# Nanobody mutations at the surface of a STAS domain

The target is a STAS domain-containing protein from an unclassified Amycolatopsis: MARSFKNIDTSGRSSLAVETRHPRPGQALVMVGGEVDLATAPRLADEVNALCRTPHHSVVVDLSGVNFLSVRGIAVLLSLQRHCREASTELSLIFSPAVRRILERLDSSEFFATSELLRPAPMRTGPSCRA

The starting nanobody (VHH) is: QVQLQESGGGLVQAGESLRLSCAASGGTSSIDSMGWFRQAPGKEREFVASIARFFRPTYAMDFVKGRFTISRDNSKNTLYLQMNSLKPEDTAVYYCAATSPFTIRMNPDLVDYWGQGTQVTVSS

Backbone model:
């Protein structure tokens, strides 16, 4: 007996809400709620990619309403982190308790084997911070 | 309540090295990033470098590139700043900082907890 895609999509476990606001010029606030799983992570990726197309000095991603975060969802957040690092953008990620527990478990596994080699910050020689 | 205690500051000659430590205690399970700021006399406190708890990304400002290395020991809740090739312009009070959010580049207004600071003086 095959399961319908519609049954998966109507599950409360698959719902995701993403809202992006710009409270000030150069500032973005991304509010995320529900579950970031294999089915919904592409929607988060689309919002993040759209965000990265314009310059910001500050980005906040509020995940306090997220009750599940998949490895694919983590990959989306890591891509945002790399973008912000290269662009010298202030980035803050606010984790829910459920997300924090997931990250703690992954951080203690070999999947996220920590490099004690401190990676040098990307070289930022551009004039964006200087006259 | 989180408490941050810096140590390792002192007087050194230009070109020498120092290692700063910051021991975190209290309710540290909610701290997702730590970092260092510095403040020279008559200047505003400026961000130096940070490291996040998860994924361990680091960020360092260009003025310390290749000279300062930030790291953390998860088992001891201790943050380190290895400062090599020190210059007189590195003279400042260095502050440990912690944020509840995961942050890459810290703004001082977002810092939830500050240490009391440790003096670093680099003579020429």
């Amino acid at each position: 007996m095959a399961r319908s895609f519609k049954n998966i999509d109507t599950s409360g476990r698959s719902s995701l809400a993403v809202e992006t606001r710009h409270p000030r010029p150069g500032q973005a606030l991304v509010m995320v709620g529900g579950e970031v799983d294999l089915a919904t992570a592409p929607r988060l990726a689309d919002e993040v990619n759209a965000l990265c197309r314009t310059p910001h000095h500050s980005v906040v991603v509020d995940l306090s309403g997220v009750n599940f975060l998949s490895v694919r969802g983590i990959a989306v957040l890591l891509s945002l982190q790399r973008h912000c690092r290269e662009a010298s953008t202030e980035l803050s990620l606010i984790f829910s308790p459920a997300v924090r527990r997931i990250l703690e478990r992954l951080d203690s596994s070999e999947f996220f084997a920590t490099s004690e080699l401190l990676r040098p910050a990307p070289m930022r020689t551009g004039p964006s911070c200087r006259a | 309540q989180v408490q941050l205690q810096e140590s390792g500051g002192g007087l050194v000659q230009a070109g020498e090295s120092l290692r700063l430590s910051c021991a975190a205690s209290g309710g540290t399970s909610s701290i997702d990033s730590m970092g260092w700021f510095r403040q020279a006399p008559g200047k505003e406190r400026e961000f130096v470098a940070s490291i996040a708890r998860f994924f361990r990304p680091t960020y360092a400002m260009d003025f310390v590139k290749g000279r300062f290395t930030i790291s953390r020991d998860n088992s001891k809740n201790t943050l380190y700043l290895q400062m090599n090739s020190l210059k007189p312009e590195d003279t400042a009070v260095y502050y440990c900082a912690a944020t509840s959010p995961f942050t890459i580049r810290m703004n001082p207004d977002l810092v939830d907890y500050w240490g009391q600071g440790t003096q670093v003086t680099v003579s020429s």

The nanobody's CDR2 lies mainly against target helices, where hydrophobic L78, L103 and F112 neighbor charged R100, E104 and D107. CDR3 pairs with the target strand running from E90 to F95. Numbering is sequential along each chain and follows no antibody scheme.

All structures and binding outcomes here are computed, not measured. Each mutant is built on and compared with the incumbent, the best design so far, which stays in place unless a replacement is stated. Mutations always refer to the binder.

## CDR2 along the helices

Y59E/S100F is predicted to be strongly deleterious. Binder Y59 originally packs against target R85 and S88 and hydrogen-bonds to S88, while binder S100 makes no stable contact. The mutant has no reliable pose. Losing the ring may be responsible, but the added bulk in CDR3 could also contribute.

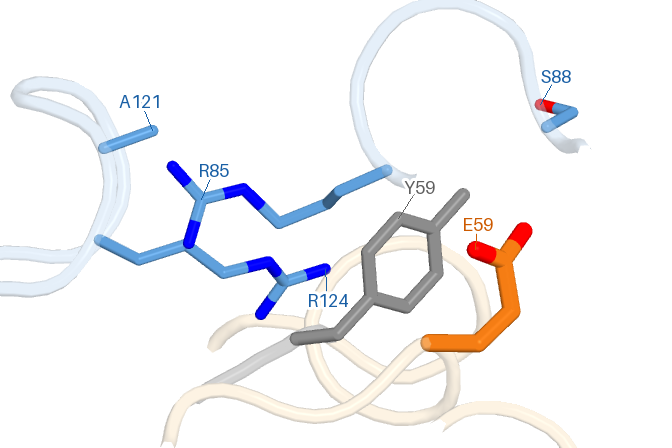
Y59E near target R85 and S88, with the old side chain gray, the new one orange and target residues blue. These views use one predicted model apiece and draw its polar contacts as dashes; some don't hold up in repeat predictions, and the text doesn't count them.

Alone, Y59G is also predicted to be strongly deleterious, again with no trustworthy pose. Glycine offers neither a ring to lie against target R85 nor a hydroxyl for S88, and it may loosen the backbone.

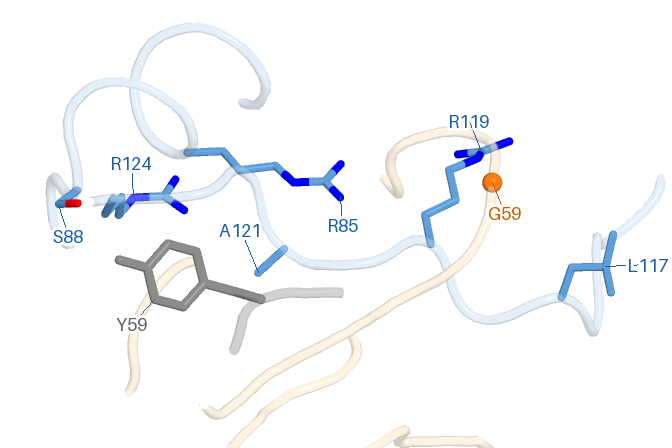
Y59G laid onto the incumbent's pose, near target R85 and S88.

F55L/R56Y is predicted to be deleterious. Binder F55 sits among target I74, L78, L103 and F112, whereas leucine keeps only L78 and F112. Neither residue at binder position 56 makes steady contact. Poorer filling of the hydrophobic patch is the likely cause, although the mutations are not separated.

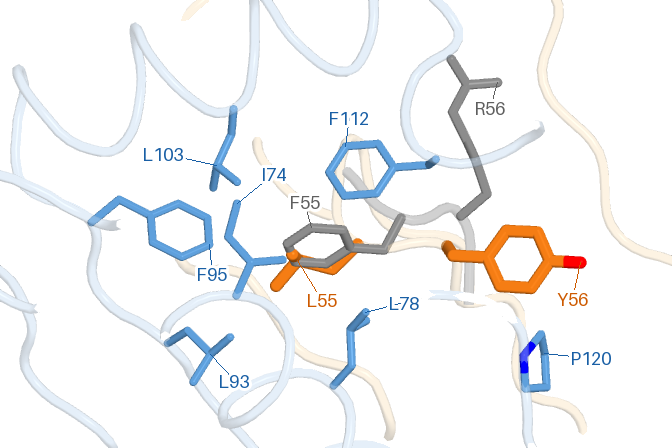
F55L/R56Y with target I74, L78, L103 and F112.

## The polar margins

For R105P/N107K, the predicted effect is deleterious. Proline loses binder R105's hydrogen bond to the backbone of target S88, while lysine replaces binder N107's hydrogen bond to target E90 with a salt bridge. The pose shifts, and binder Y59 switches its hydrogen bond from target S88 to Q81. The new charge pair apparently does not compensate.

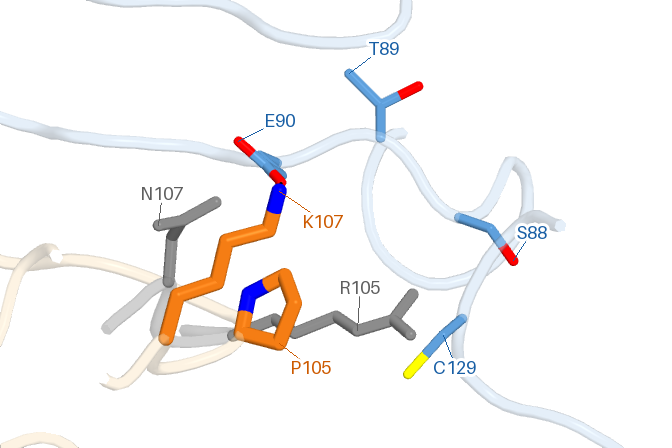
R105P/N107K beside target S88, T89 and E90.

R53G/P57N/R105S is predicted to be strongly deleterious. It removes binder R53, which forms a salt bridge with target E104, binder P57, which rests on target Q81, and the long side chain reaching target S88 and E90. No dependable pose remains to show which loss matters most.

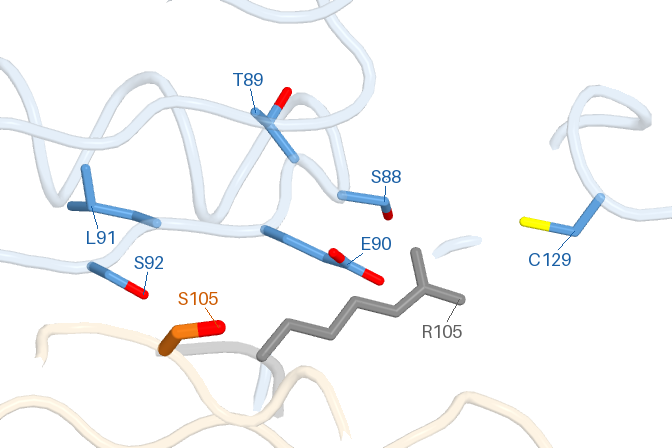
R105S laid onto the incumbent's pose, near target S88 and E90.

D32N/R53Y is predicted to be neutral. In CDR1, asparagine trades the salt bridge with target R100 for a hydrogen bond and packs on target F95. Tyrosine gives up the bridge to target E104, but also removes a positive charge near R100. Gains and losses may cancel, and neither bridge appears indispensable.

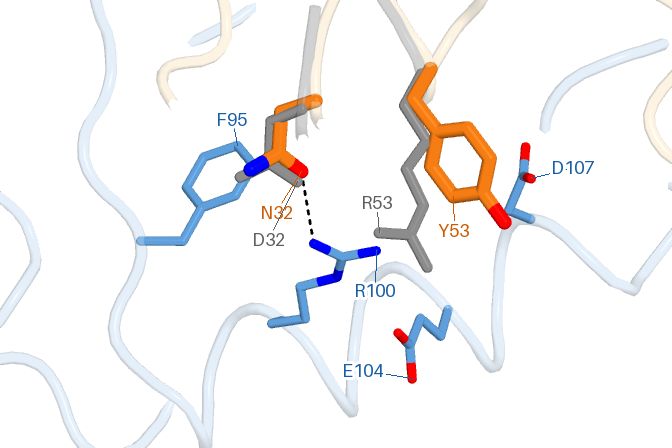
D32N/R53Y with target F95, R100, E104 and D107.

## The CDR2 phenylalanines and their surroundings

The prediction for F54G/R56N/P101Y is strongly deleterious, and its pose is uncertain. Binder F54 had lain across target F95, R100, L103, E104 and D107, and binder P101 had touched target I94. Binder R56 had no stable partner. Removing the ring is a plausible cause, though it is not isolated here.

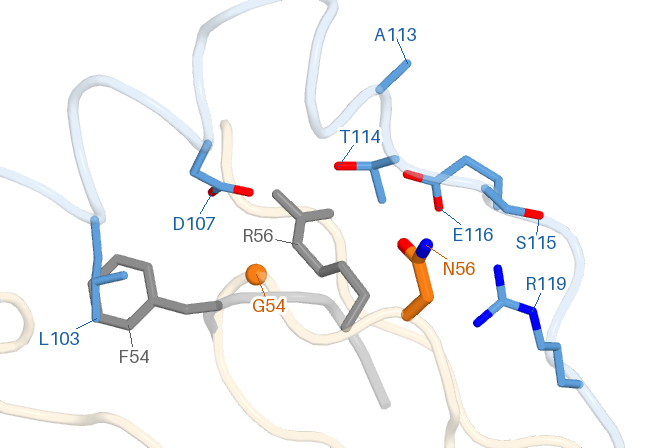
F54G/R56N laid onto the incumbent's pose, near target L103 and D107.

F55V on its own is predicted to be strongly deleterious and yields no reliable pose. Valine is hydrophobic but short and branched near the backbone, so it probably cannot span the target patch from L78 to L103 as phenylalanine does.

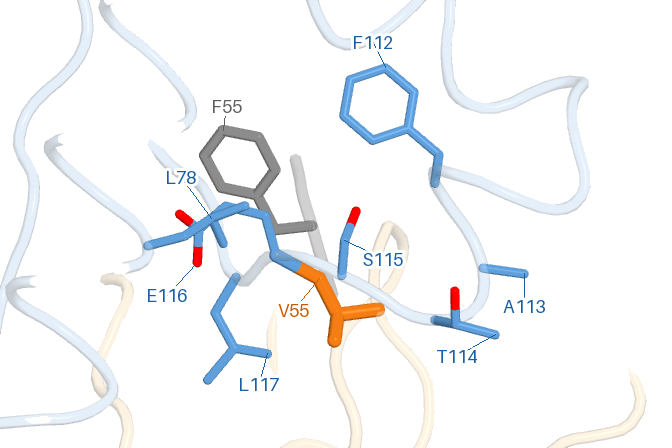
F55V with target L78 and F112.

P57A/R105K is predicted to be beneficial and becomes the incumbent. Alanine only grazes target Q81, where proline packed. Lysine preserves the hydrogen bond to the target S88 backbone and the packing on S88 and E90, and adds T89. Binder R56 now reaches target F112 and A113, perhaps because CDR2 can settle differently without proline. Either mutation could account for the gain.

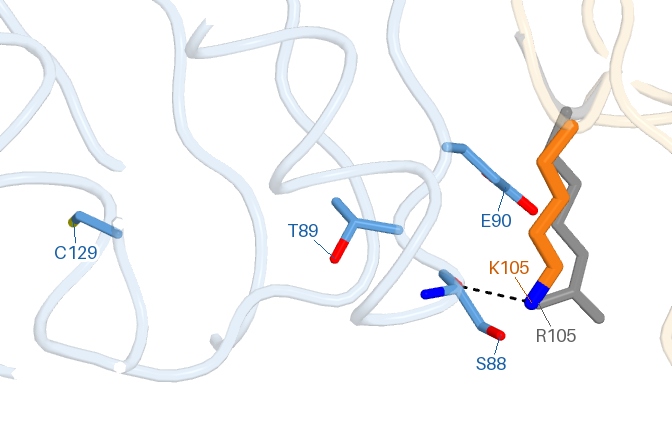
R105K beside target S88, T89 and E90.

F54R/T103V/M106K is predicted to be strongly deleterious, with no credible pose. It places a positive charge where binder F54 covers target F95 and L103, removes the hydroxyl of binder T103 beside target S92, and changes a methionine that scarcely meets target E90. The arginine may suit that partly hydrophobic surface poorly, but its effect cannot be singled out.

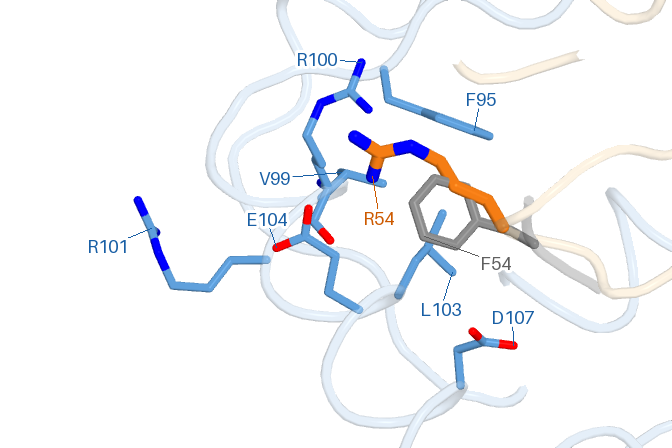
F54R laid onto the incumbent's pose, among target F95, R100, L103, E104 and D107.

## The strand edge and adjoining helix

The single mutation F102W is predicted to be beneficial and joins the incumbent. Tryptophan keeps phenylalanine's packing on target Q81, L93 and F95 and the backbone hydrogen bond with L93, and extends to L91. Binder F54 gains target F112, binder F55 gains target L93, and binder T103 hydrogen-bonds to target S92. A few neighboring contacts lapse, but the larger ring seems to fill the space beside the strand better.

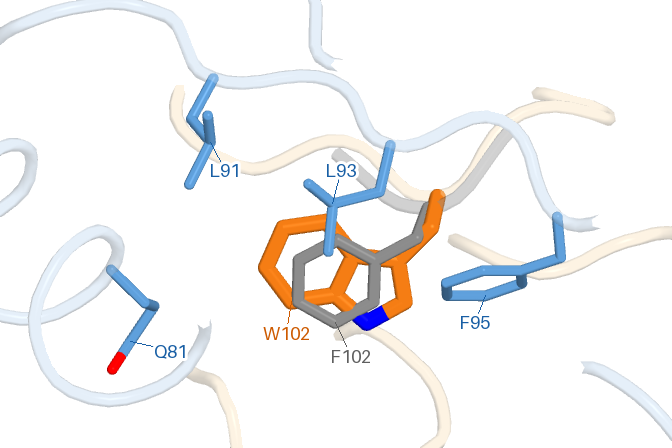
F102W against target Q81, L91, L93 and F95.

F54D is predicted to be strongly deleterious and leaves the pose unresolved. Aspartate removes the ring from target F95, L103 and F112 and brings a negative charge near target E104 and D107. Both lost packing and repulsion probably contribute.

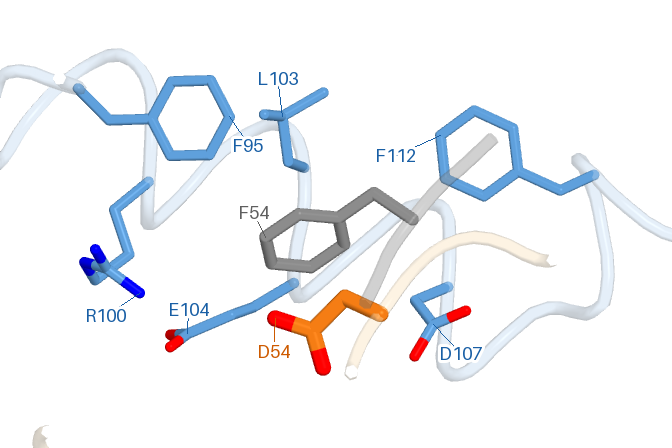
F54D laid onto the incumbent's pose, near target F95, L103, E104, D107 and F112.

R53K/P101L/L110R is predicted to be beneficial, and all three mutations are carried forward. Lysine retains the salt bridge with target E104 and remains near R100. Leucine packs on target S92, whereas proline only brushed L93, and arginine lightly touches target V60 and S92 from a position that had no steady contact. Binder T103 gains a hydrogen bond to the target L91 backbone, and binder R56 reaches target L118. A closer fit along the strand may explain the gain, but no one mutation can be credited.

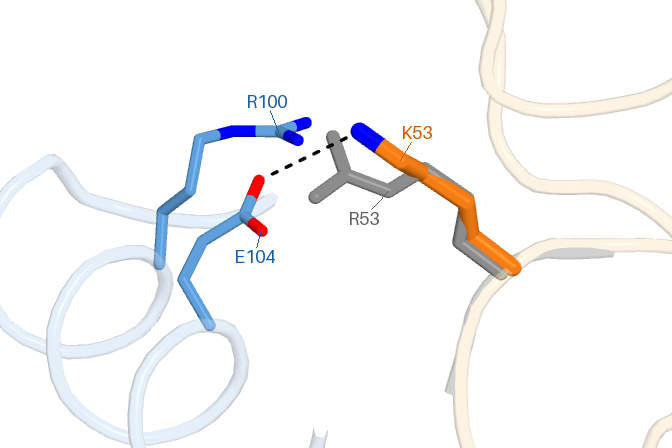
R53K with target R100 and E104.

## The aromatic contacts of both loops

F54G/T58N/W102L is predicted to be strongly deleterious. Glycine loses all of the ring's contacts, and the nanobody adopts a different pose. Binder L102 forms its backbone hydrogen bond with target F95 instead of L93, while binder position 58 moves from the fringe of target R85 toward E116 and L117. The two rings may together help hold the strand pairing in register.

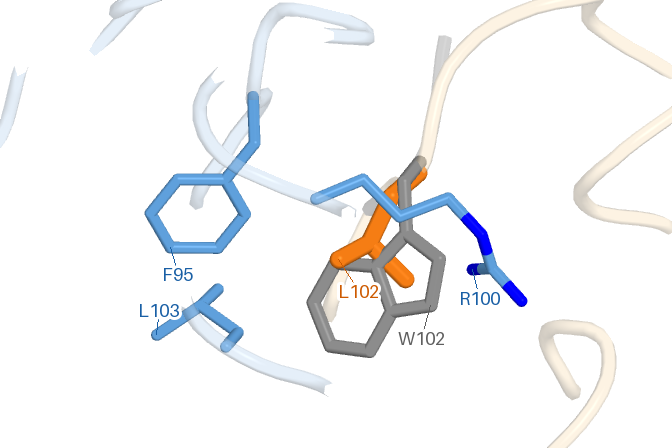
W102L near target F95, R100 and L103, with the incumbent laid onto the new pose.

On this background, Y59G is predicted to be deleterious, though less severely than before. The contacts with target R85 and S88 vanish while the rest of the interface holds. The intervening mutations may make the pose less dependent on this tyrosine.

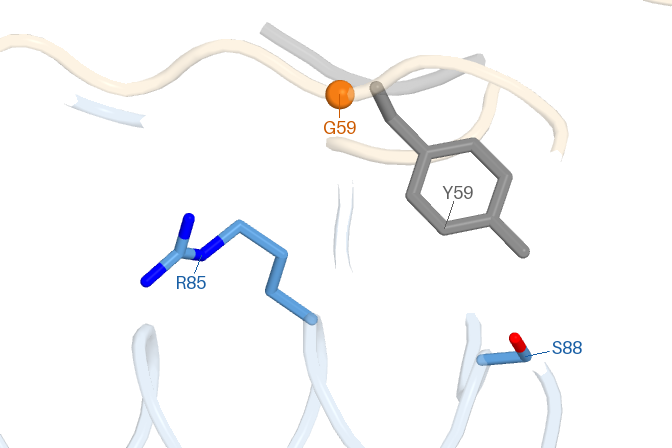
Y59G beside target R85 and S88.

F55A is likewise predicted to be deleterious. Alanine retains target F112 but loses L78, L93 and L103, consistent with an underfilled patch. The penalty is milder than for valine, but the backgrounds differ, so the two cannot be ranked directly.

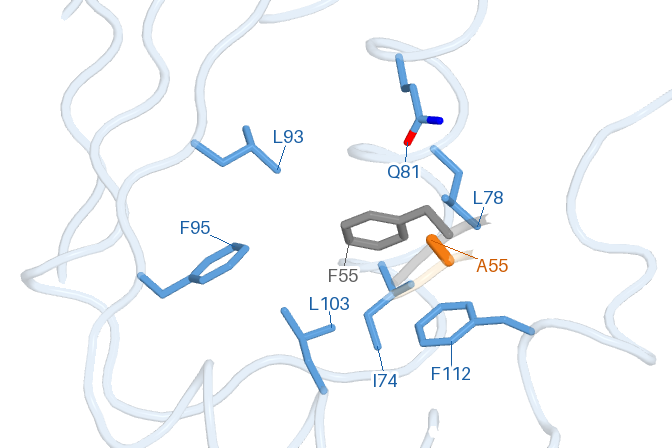
F55A with target L78, L93, L103 and F112.

For F54G/L101Y/W102F, the prediction is strongly deleterious. Tyrosine still packs on target S92, and phenylalanine keeps target L91, L93, F95 and the backbone pairing, losing S92. Glycine makes no stable contact, and the pose shifts. The missing ring at binder position 54 is the leading suspect, although reversing F102W probably adds to the cost.

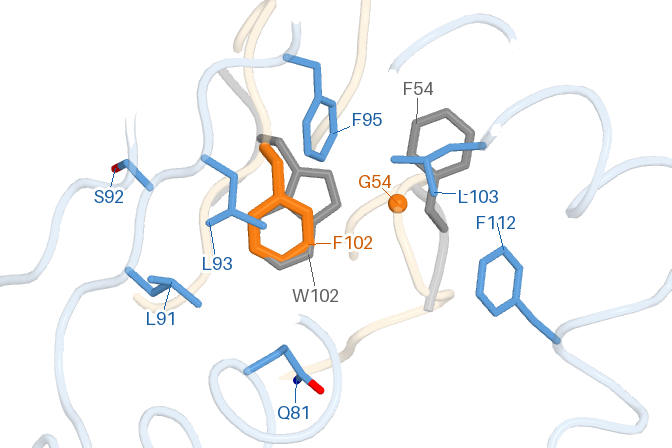
F54G/W102F with target L91, L93, F95, L103 and F112.

## What the predictions favor

The best design carries R53K/P57A/L101 in place of P101, together with F102W/R105K/L110R. Its interface is modelled with confidence, and it is predicted to bind far better than the starting nanobody.

Its sequence is: QVQLQESGGGLVQAGESLRLSCAASGGTSSIDSMGWFRQAPGKEREFVASIAKFFRATYAMDFVKGRFTISRDNSKNTLYLQMNSLKPEDTAVYYCAATSLWTIKMNPDRVDYWGQGTQVTVSS

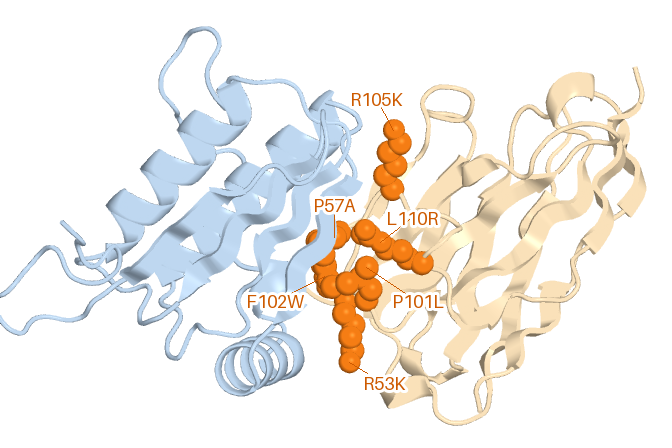
The final complex, with the target pale blue, the binder pale orange and side chains that differ from the start as orange spheres.

The predictions favor large aromatic side chains over the target's hydrophobic surface. Binder F54 covers target F95, L103 and F112, binder F55 fills the patch around target L78, and tryptophan surpasses phenylalanine at binder position 102, against target L91, L93 and F95. Binder Y59 supplies a ring and a hydroxyl for target R85 and S88.

The favored designs also pair the backbone of binder residues 102 and 104 with target L93 and L91. Beside this pairing, a long hydrogen-bond donor at binder position 105, lysine or arginine, suits the target S88 backbone. The salt bridges to target R100 and E104 appear more negotiable.

The changes to avoid, on these predictions, are shrinking the aromatic residues, placing an acid at binder position 54, and disturbing the strand pairing or its neighboring hydrogen bonds.